# Side-chain changes in a minibinder against a Vairimorpha OB domain-containing protein

Target, an OB domain-containing protein from Vairimorpha: MSDLGYNPSSPKKEYTGIKTIRSLTIKQVLSAEHEDGSTVIYVDNKELSTLKIIGWVYSVKSTNSGKTFIVEDGTGEIECMLWANRAYEEYMASFIEDGILVRIVGTLKEFLGKKNITVSNIYVVEDYNELLYHMITAVKDHLSKKEILNKEDMHKIHRDILECIRNNQDDDTGLDIKIIIKCLQNEYNERMIRESLEYLVDNCHLVITNDDGYKTVN

Starting minibinder: DDDDDDDDDDDKKKKKKELKEAYKAAMKLLDEYMEDIDEDDEEEVEEVYEFIYELLKAFLKAMQKVTGIDYDELVEEFMKELKEYTKKNQ

Computed backbone of the complex, before any changes:
């Protein structure tokens, strides 16, 4: 796997059921329920696995292994926990301070009846248009009876990137961006690839590893 | 004239604070409204669209002060998309 060439003749199998990240208000997150004896969590009668929220940070506390803080968005507030065991997690912890606007991707946990989020990724929101997009997406989630995973609407560049990463990623470090670019440079310029990678991470088809590699979500 | 730089920094901070408060107010009202609505009732869903549009006006004025972007056309496209999406999923 150290010599990663993209092979366009490789059969493209089905896109396996890509788990969607649900963009939710904090109140929607706090409304989560689970069945007795089950670890499956539901919001609006749909399974919740990975969630995305946007809000302002406050009450930041340093711990031995990372940071805890509260995020609020006007609908509620929720405690977030970031465990900084890896270098990327230490970097994320370094910019968390009171008053910043962040986008958080993570998993809902419950301890002693109190809900909290274990943070997988946190980003400072610099483009305030994310607020409008998040608000509308949370409304769509609430009103939707089913989630449509877009099999026919996925852009060719996104499919090509996902296939490249899926076929060549290291289980721990993912796939380095230089290799992704080299694999796809004959069809797409570097800017298109970088913008598409950002989109795929934001929509939770990819995660960024400690070494700035890209890995499919699972 | 010679106060432009200082006023500009204070003006941006005030606009961002206004945006924060406008967003939080809109989100609070939106969630309270949607908590009471029956998603299977098509008439109530139409009322949610109209309510969302009115909520968006105040928030988008605050957004425009920060970003400089005119959101009128974008909002109309978003509202059309939302209505179409909800109908497809019912």
């Amino acid at each position: 796997m150290s010599d990663l060439g993209y092979n366009p003749s490789s059969p493209k199998k089905e896109y396996t059921g890509i788990k969607t990240i649900r963009s939710l208000t904090i109140k929607q997150v706090l409304s989560a329920e689970h069945e007795d004896g089950s670890t499956v969590i539901y919001v609006d009668n749909k399974e919740l696995s990975t969630l995305k929220i946007i809000g302002w940070v406050y009450s930041v506390k340093s711990t031995n292994s990372g940071k805890t803080f509260i995020v609020e968005d006007g609908t509620g507030e929720i405690e977030c926990m970031l465990w900084a065991n890896r270098a990327y997690e230490e970097y994320m912890a370094s910019f968390i301070e009171d008053g910043i606007l962040v986008r958080i991707v993570g998993t809902l946990k419950e301890f002693l009846g109190k809900k909290n989020i274990t943070v997988s990724n946190i980003y400072v929101v610099e483009d305030y248009n994310e607020l409008l997009y998040h608000m509308i997406t949370a409304v769509k989630d609430h009103l939707s009876k089913k989630e449509i995973l877009n099999k026919e609407d996925m852009h060719k560049i996104h499919r090509d990137i996902l296939e490249c990463i899926r076929n060549n990623q290291d289980d721990d470090t993912g796939l380095d961006i230089k290799i992704i670019i080299k694999c796809l440079q004959n069809e797409y310029n570097e800017r298109m690839i970088r913008e598409s990678l950002e989109y795929l991470v934001d929509n939770c088809h990819l995660v960024i590893t400690n070494d700035d590699g890209y890995k499919t979500v699972n | 004239d010679d106060d432009d730089d200082d006023d500009d920094d204070d003006d941006k901070k005030k606009k961002k604070k206004e945006l924060k408060e406008a967003y939080k107010a809109a989100m609070k009202l939106l969630d309270e409204y949607m908590e009471d609505i029956d998603e299977d009732d098509e008439e109530e869903v139409e009322e949610v669209y109209e309510f969302i549009y009115e909520l968006l006006k105040a928030f988008l004025k605050a957004m425009q002060k920060v970003t400089g972007i005119d959101y009128d056309e974008l909002v109309e496209e978003f509202m059309k998309e939302l209505k179409e999406y909800t109908k497809k999923n019912q």

All structures and effects on binding described here were computed, and none has been tested experimentally.

## Round 1

Changing the binder by L19->D + L30->I + L74->Y gave a large predicted loss, with no reliable binding pose. In helix 1, L19 had rested against target Y128 and L131, and L30 against target V139; L74, in helix 3, only grazed target L132. Placing aspartate against a hydrophobic surface was a plausible cause, though the changes could not be separated.

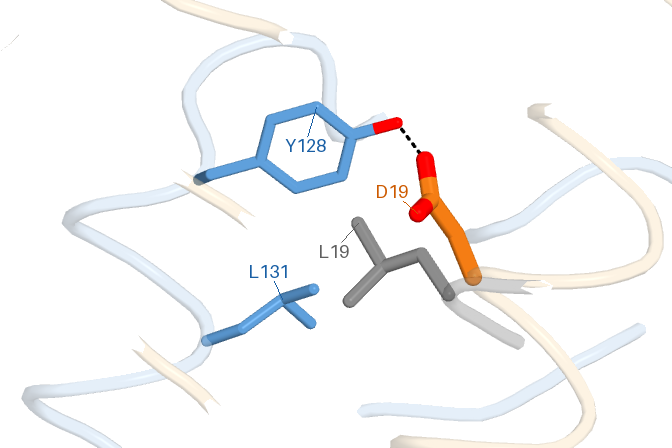
L19->D beside target Y128 and L131, with the old side chain gray, the new one orange and target residues blue, as in all close-ups. Dashes in these pictures mark polar contacts in a single prediction; the text follows the consensus of the predictions, so the two can differ.

## Round 2

M27->K was expected to reduce affinity sharply. The helix 1 methionine had lain against target T25, T75 and M135, and the variant had no dependable pose. Lysine is similarly long and flexible, but its charge was probably costly in this uncharged site.

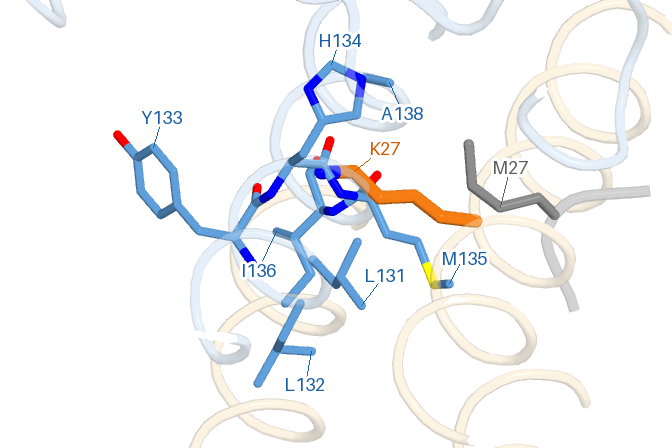
M27->K laid onto the earlier design's pose, near target L131, H134, M135 and A138.

## Round 3

A large predicted loss followed F59->Y. From helix 2, F59 had contacted target L131, L132 and M135. No convincing complex emerged, suggesting that this hydrophobic patch lacked room or a hydrogen-bond partner for the added hydroxyl.

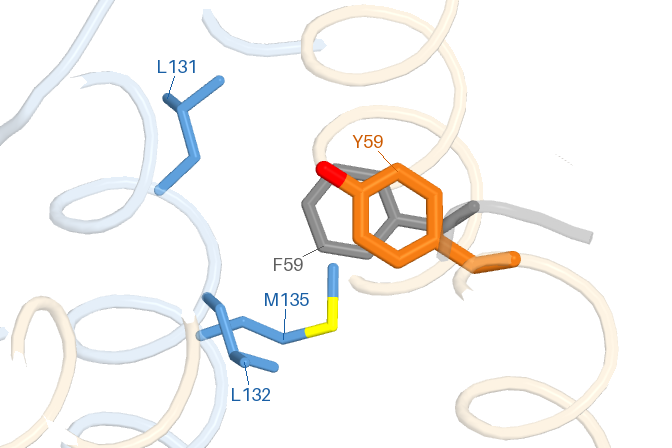
F59->Y laid onto the earlier design's pose, with target L131, L132 and M135.

## Round 4

K28->N also produced a large predicted loss and left the pose uncertain. The helix 1 lysine had only brushed target G74 and T75, so its contacts did not explain the result. Asparagine's weaker preference for helices may have contributed.

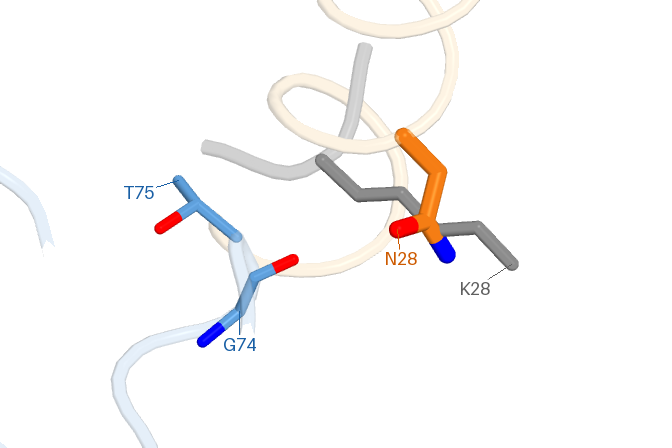
K28->N beside target G74 and T75.

## Round 5

For K16->F + E35->Y + N89->S, affinity was expected to fall steeply, and the binder could not be placed reliably. In helix 1, K16 had leaned on target Y128 and E35 had formed a salt bridge with target K27; N89, in helix 3, had skimmed target S144 and I148. Tyrosine could not preserve the charge pair, but its share of the loss was unknown.

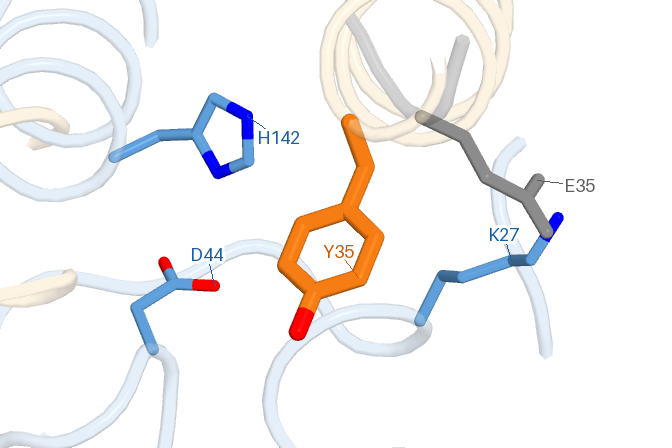
E35->Y laid onto the earlier design's pose, with target K27, D44 and H142.

## Round 6

K20->Y + A26->V + E39->S brought a large predicted loss, again without a trustworthy pose. In helix 1, K20 had contacted target W56, while A26 lay at the edge of target M135. Loop residue E39 had hydrogen-bonded to target H142 and touched L143. Serine may have been too short to do the same, or either bulkier helix residue may have crowded the interface.

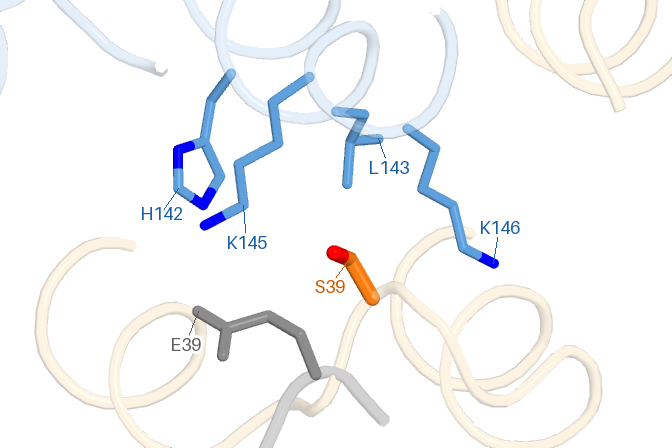
E39->S near target H142, L143, K145 and K146.

## Round 7

E39->Q yielded a predicted gain and was carried forward in the new incumbent. Like the glutamate, the glutamine lay against target L143 and hydrogen-bonded to H142, now specifically to its backbone. Glutamine keeps glutamate's reach but is neutral and can donate hydrogen bonds, which probably suited this partner. Elsewhere, binder L56 gained contact with target I136, while binder Y85 ceased to rest on target S144.

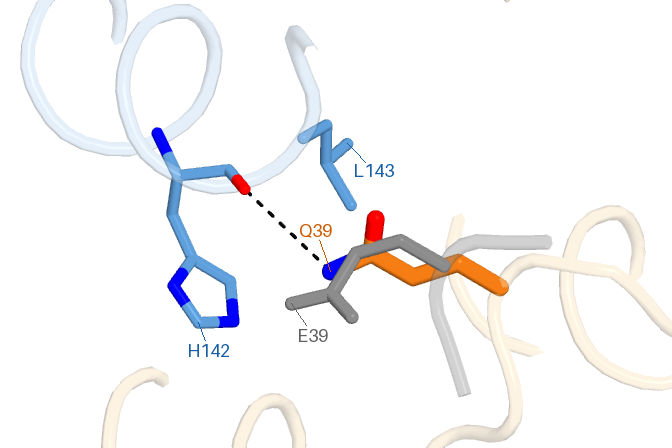
E39->Q with target H142 and L143.

## Round 8

Relative to the new incumbent, K20->M + Y23->E + K28->Q was expected to reduce affinity greatly. No credible pose was found. Of these helix 1 residues, K20 had touched target W56, K28 had been peripheral, and Y23 had spanned target W56, L131 and M135. Exchanging that ring for a carboxylate was a likely contributor, although it was not tested alone.

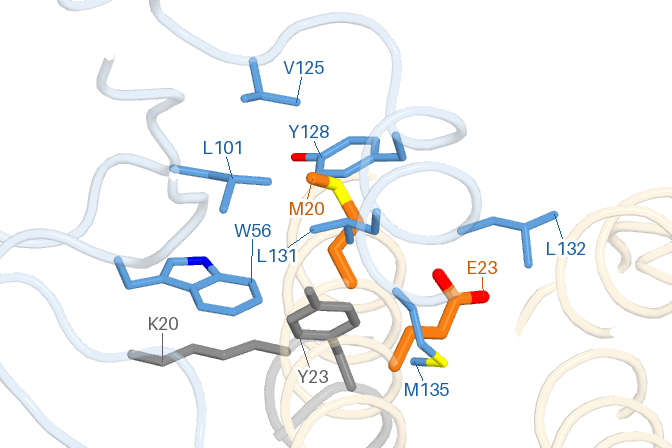
Y23->E and K20->M laid onto the earlier design's pose, with target W56, Y128, L131 and M135.

## Round 9

The single change L19->F caused a large predicted loss. Leucine had fitted against target Y128 and L131, whereas phenylalanine gave no well-defined complex. Together with the aspartate variant of round 1, this suggested that the site required leucine's size and shape as well as its hydrophobicity.

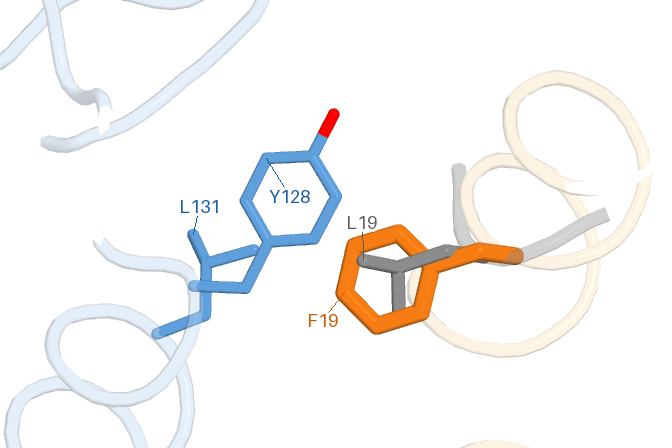
L19->F beside target Y128 and L131.

## Round 10

A large predicted loss accompanied K24->Y + M27->Y + L74->K, and the binding mode was unresolved. Binder K24 had run along target W56, D73 and G74 and formed a salt bridge with E72. Binder M27 had contacted target T25 and M135, and binder L74 had rested on target L132. The tyrosines removed a charge pair and added rigid bulk to helix 1, either of which could have mattered.

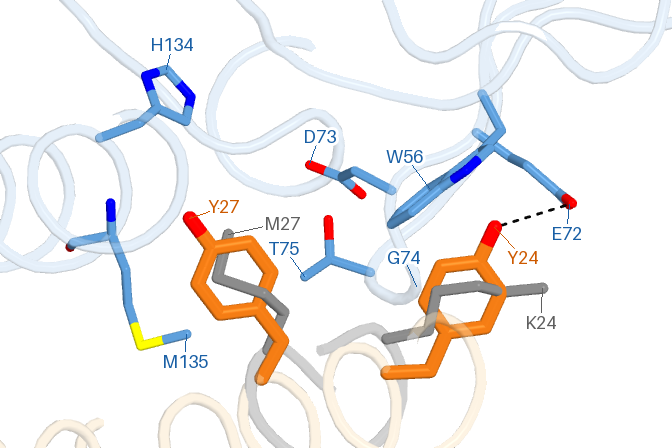
K24->Y and M27->Y with target W56, E72, D73, G74, T75 and M135.

## Round 11

D11->E + Y23->S + Y85->Q was expected to weaken binding substantially, and no reliable pose remained. Binder D11, in helix 1, had made no persistent target contact. The other changes removed aromatic rings, that of Y23 from target W56, L131 and M135 and that of Y85, in helix 3, from target K140. Lost packing was a reasonable explanation, though neither ring could be singled out here.

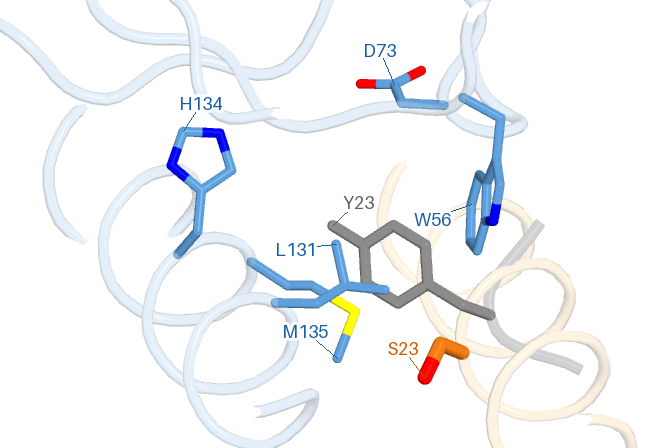
Y23->S near target W56, L131 and M135.

## Round 12

D31->Q left predicted affinity essentially unchanged and was not retained. In the incumbent, this helix 1 aspartate had contacted target K27 and T75, forming a salt bridge with the lysine. Glutamine kept the packing and replaced the salt bridge with a hydrogen bond to target T25, apparently an even exchange. Binder M34 also shifted its contact from target L143 to V139.

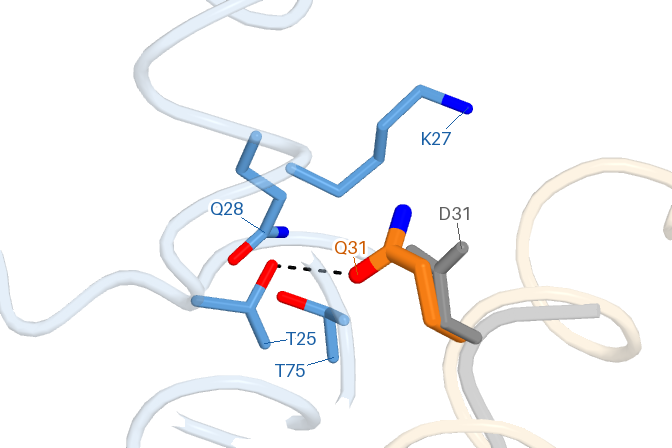
D31->Q with target T25, K27, Q28 and T75.

## Round 13

K24->Q + L60->M + M63->Q resulted in a large predicted loss. Binder Q24 stayed against target W56, D73 and G74 but lacked the salt bridge to E72. In helix 2, M60 touched target L132 as leucine had. Q63 retained methionine's contact with target Y128 and hydrogen-bonded to that residue's backbone and to target N129.

Binder Y71, however, lost its own hydrogen bond to N129, and binder K16 left Y128. The new polar contacts, and added packing of binder L56 on target L132, apparently did not compensate, although no single change could be blamed.

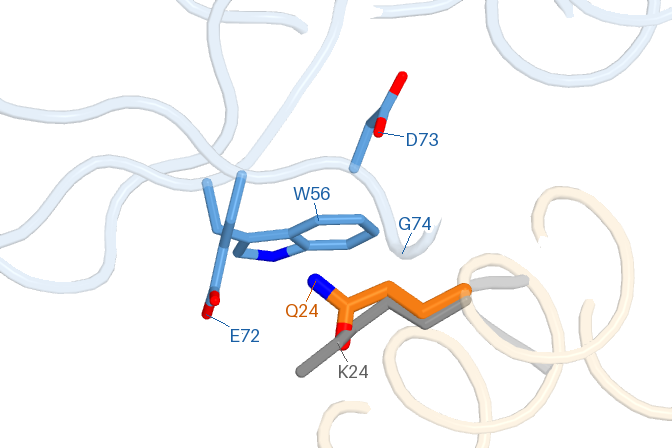
K24->Q with target W56, E72, D73 and G74.

## Round 14

V48->F + D72->N + L74->R was expected to enhance affinity, and all three changes passed into the incumbent. In helix 2, V48 had made no lasting target contact, but the larger phenylalanine reached target V139 and L143. In helix 3, R74 traded leucine's contact with target L132 for a hydrogen bond to target N129. Binder position 72 stayed clear of the target before and after.

Binder M34 moved from target L143 to V139, and binder D31 lost its salt bridge to target K27. Extra hydrophobic coverage and the new hydrogen bond were both plausible sources of the gain. Tyrosine and lysine at position 74 had appeared only alongside other changes, so those earlier losses did not establish a preference for arginine.

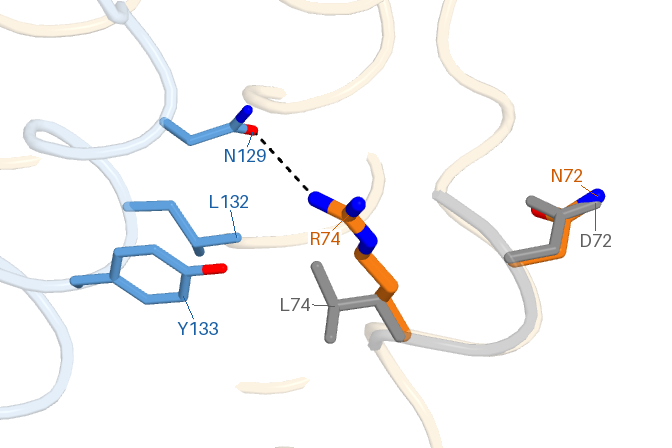
L74->R and D72->N with target N129, L132 and Y133.

## Round 15

Made alone in the updated incumbent, Y23->S led to a large predicted loss. Serine still touched target W56 but no longer reached L131 or M135. Binder K24, V66 and Y71 also lost contact with target D73, Y128 and L132, respectively, while binder E35 gained packing against target K27. Consistent with rounds 8 and 11, the large ring appeared to anchor helix 1 and help seat the other helices.

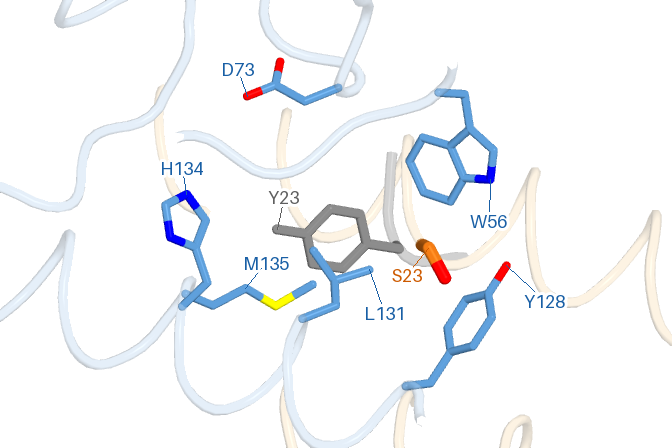
Y23->S with target W56, D73, Y128, L131 and M135.

## Round 16

With L30->I + M34->L + L55->A, affinity was expected to drop markedly. In helix 1, I30 kept contact with target M135 but lost V139. L34 touched target V139, H142 and now L143, but lacked the backbone hydrogen bond that M34 had made with H142. In helix 2, A55 gave up leucine's marginal contact with target M135.

Binder D31 regained its salt bridge to target K27, while binder L56 separated from target I136. These conservative changes together seemed to loosen packing along the target helix. L30->I had also featured in round 1, but was never isolated.

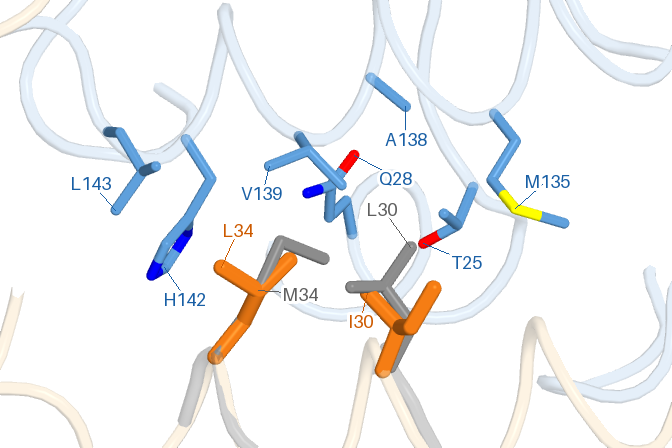
M34->L and L30->I with target M135, V139, H142 and L143.

## Final design and the target's preferences

The best design was that of round 14, carrying E39->Q + V48->F + D72->N + L74->R. It showed a large predicted gain over the start and a confidently modeled interface.

Final minibinder: DDDDDDDDDDDKKKKKKELKEAYKAAMKLLDEYMEDIDQDDEEEVEEFYEFIYELLKAFLKAMQKVTGIDYNERVEEFMKELKEYTKKNQ

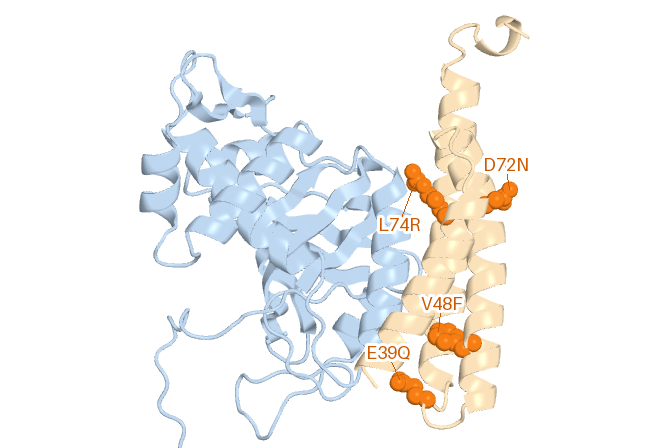
The whole final complex, with the target pale blue, the binder pale orange and side chains that differ from the start as orange spheres.

The predictions favored closely fitted hydrophobic side chains against target W56 and the helix running from Y128 to L143. Single changes gave the clearest support for binder leucine at 19, a large aromatic at 23, uncharged methionine at 27 and phenylalanine without a hydroxyl at 59. Binder L30, M34 and F48 covered the region around target V139, with support only from combined changes.

Around this core, the models favored long polar side chains. Binder Q39, bonded to the backbone of target H142, was the only isolated improvement. Binder K24 and E35 paired with target E72 and K27, and binder Y71 and R74 bonded to target N129, although their individual contributions were not established. Binder position 31 accepted either aspartate or glutamine.

The predictions argued against adding charge or a hydroxyl to the hydrophobic core, enlarging binder L19 or shrinking Y23. They also disfavored asparagine in place of binder K28, showing that a residue with little target contact was not necessarily free to vary.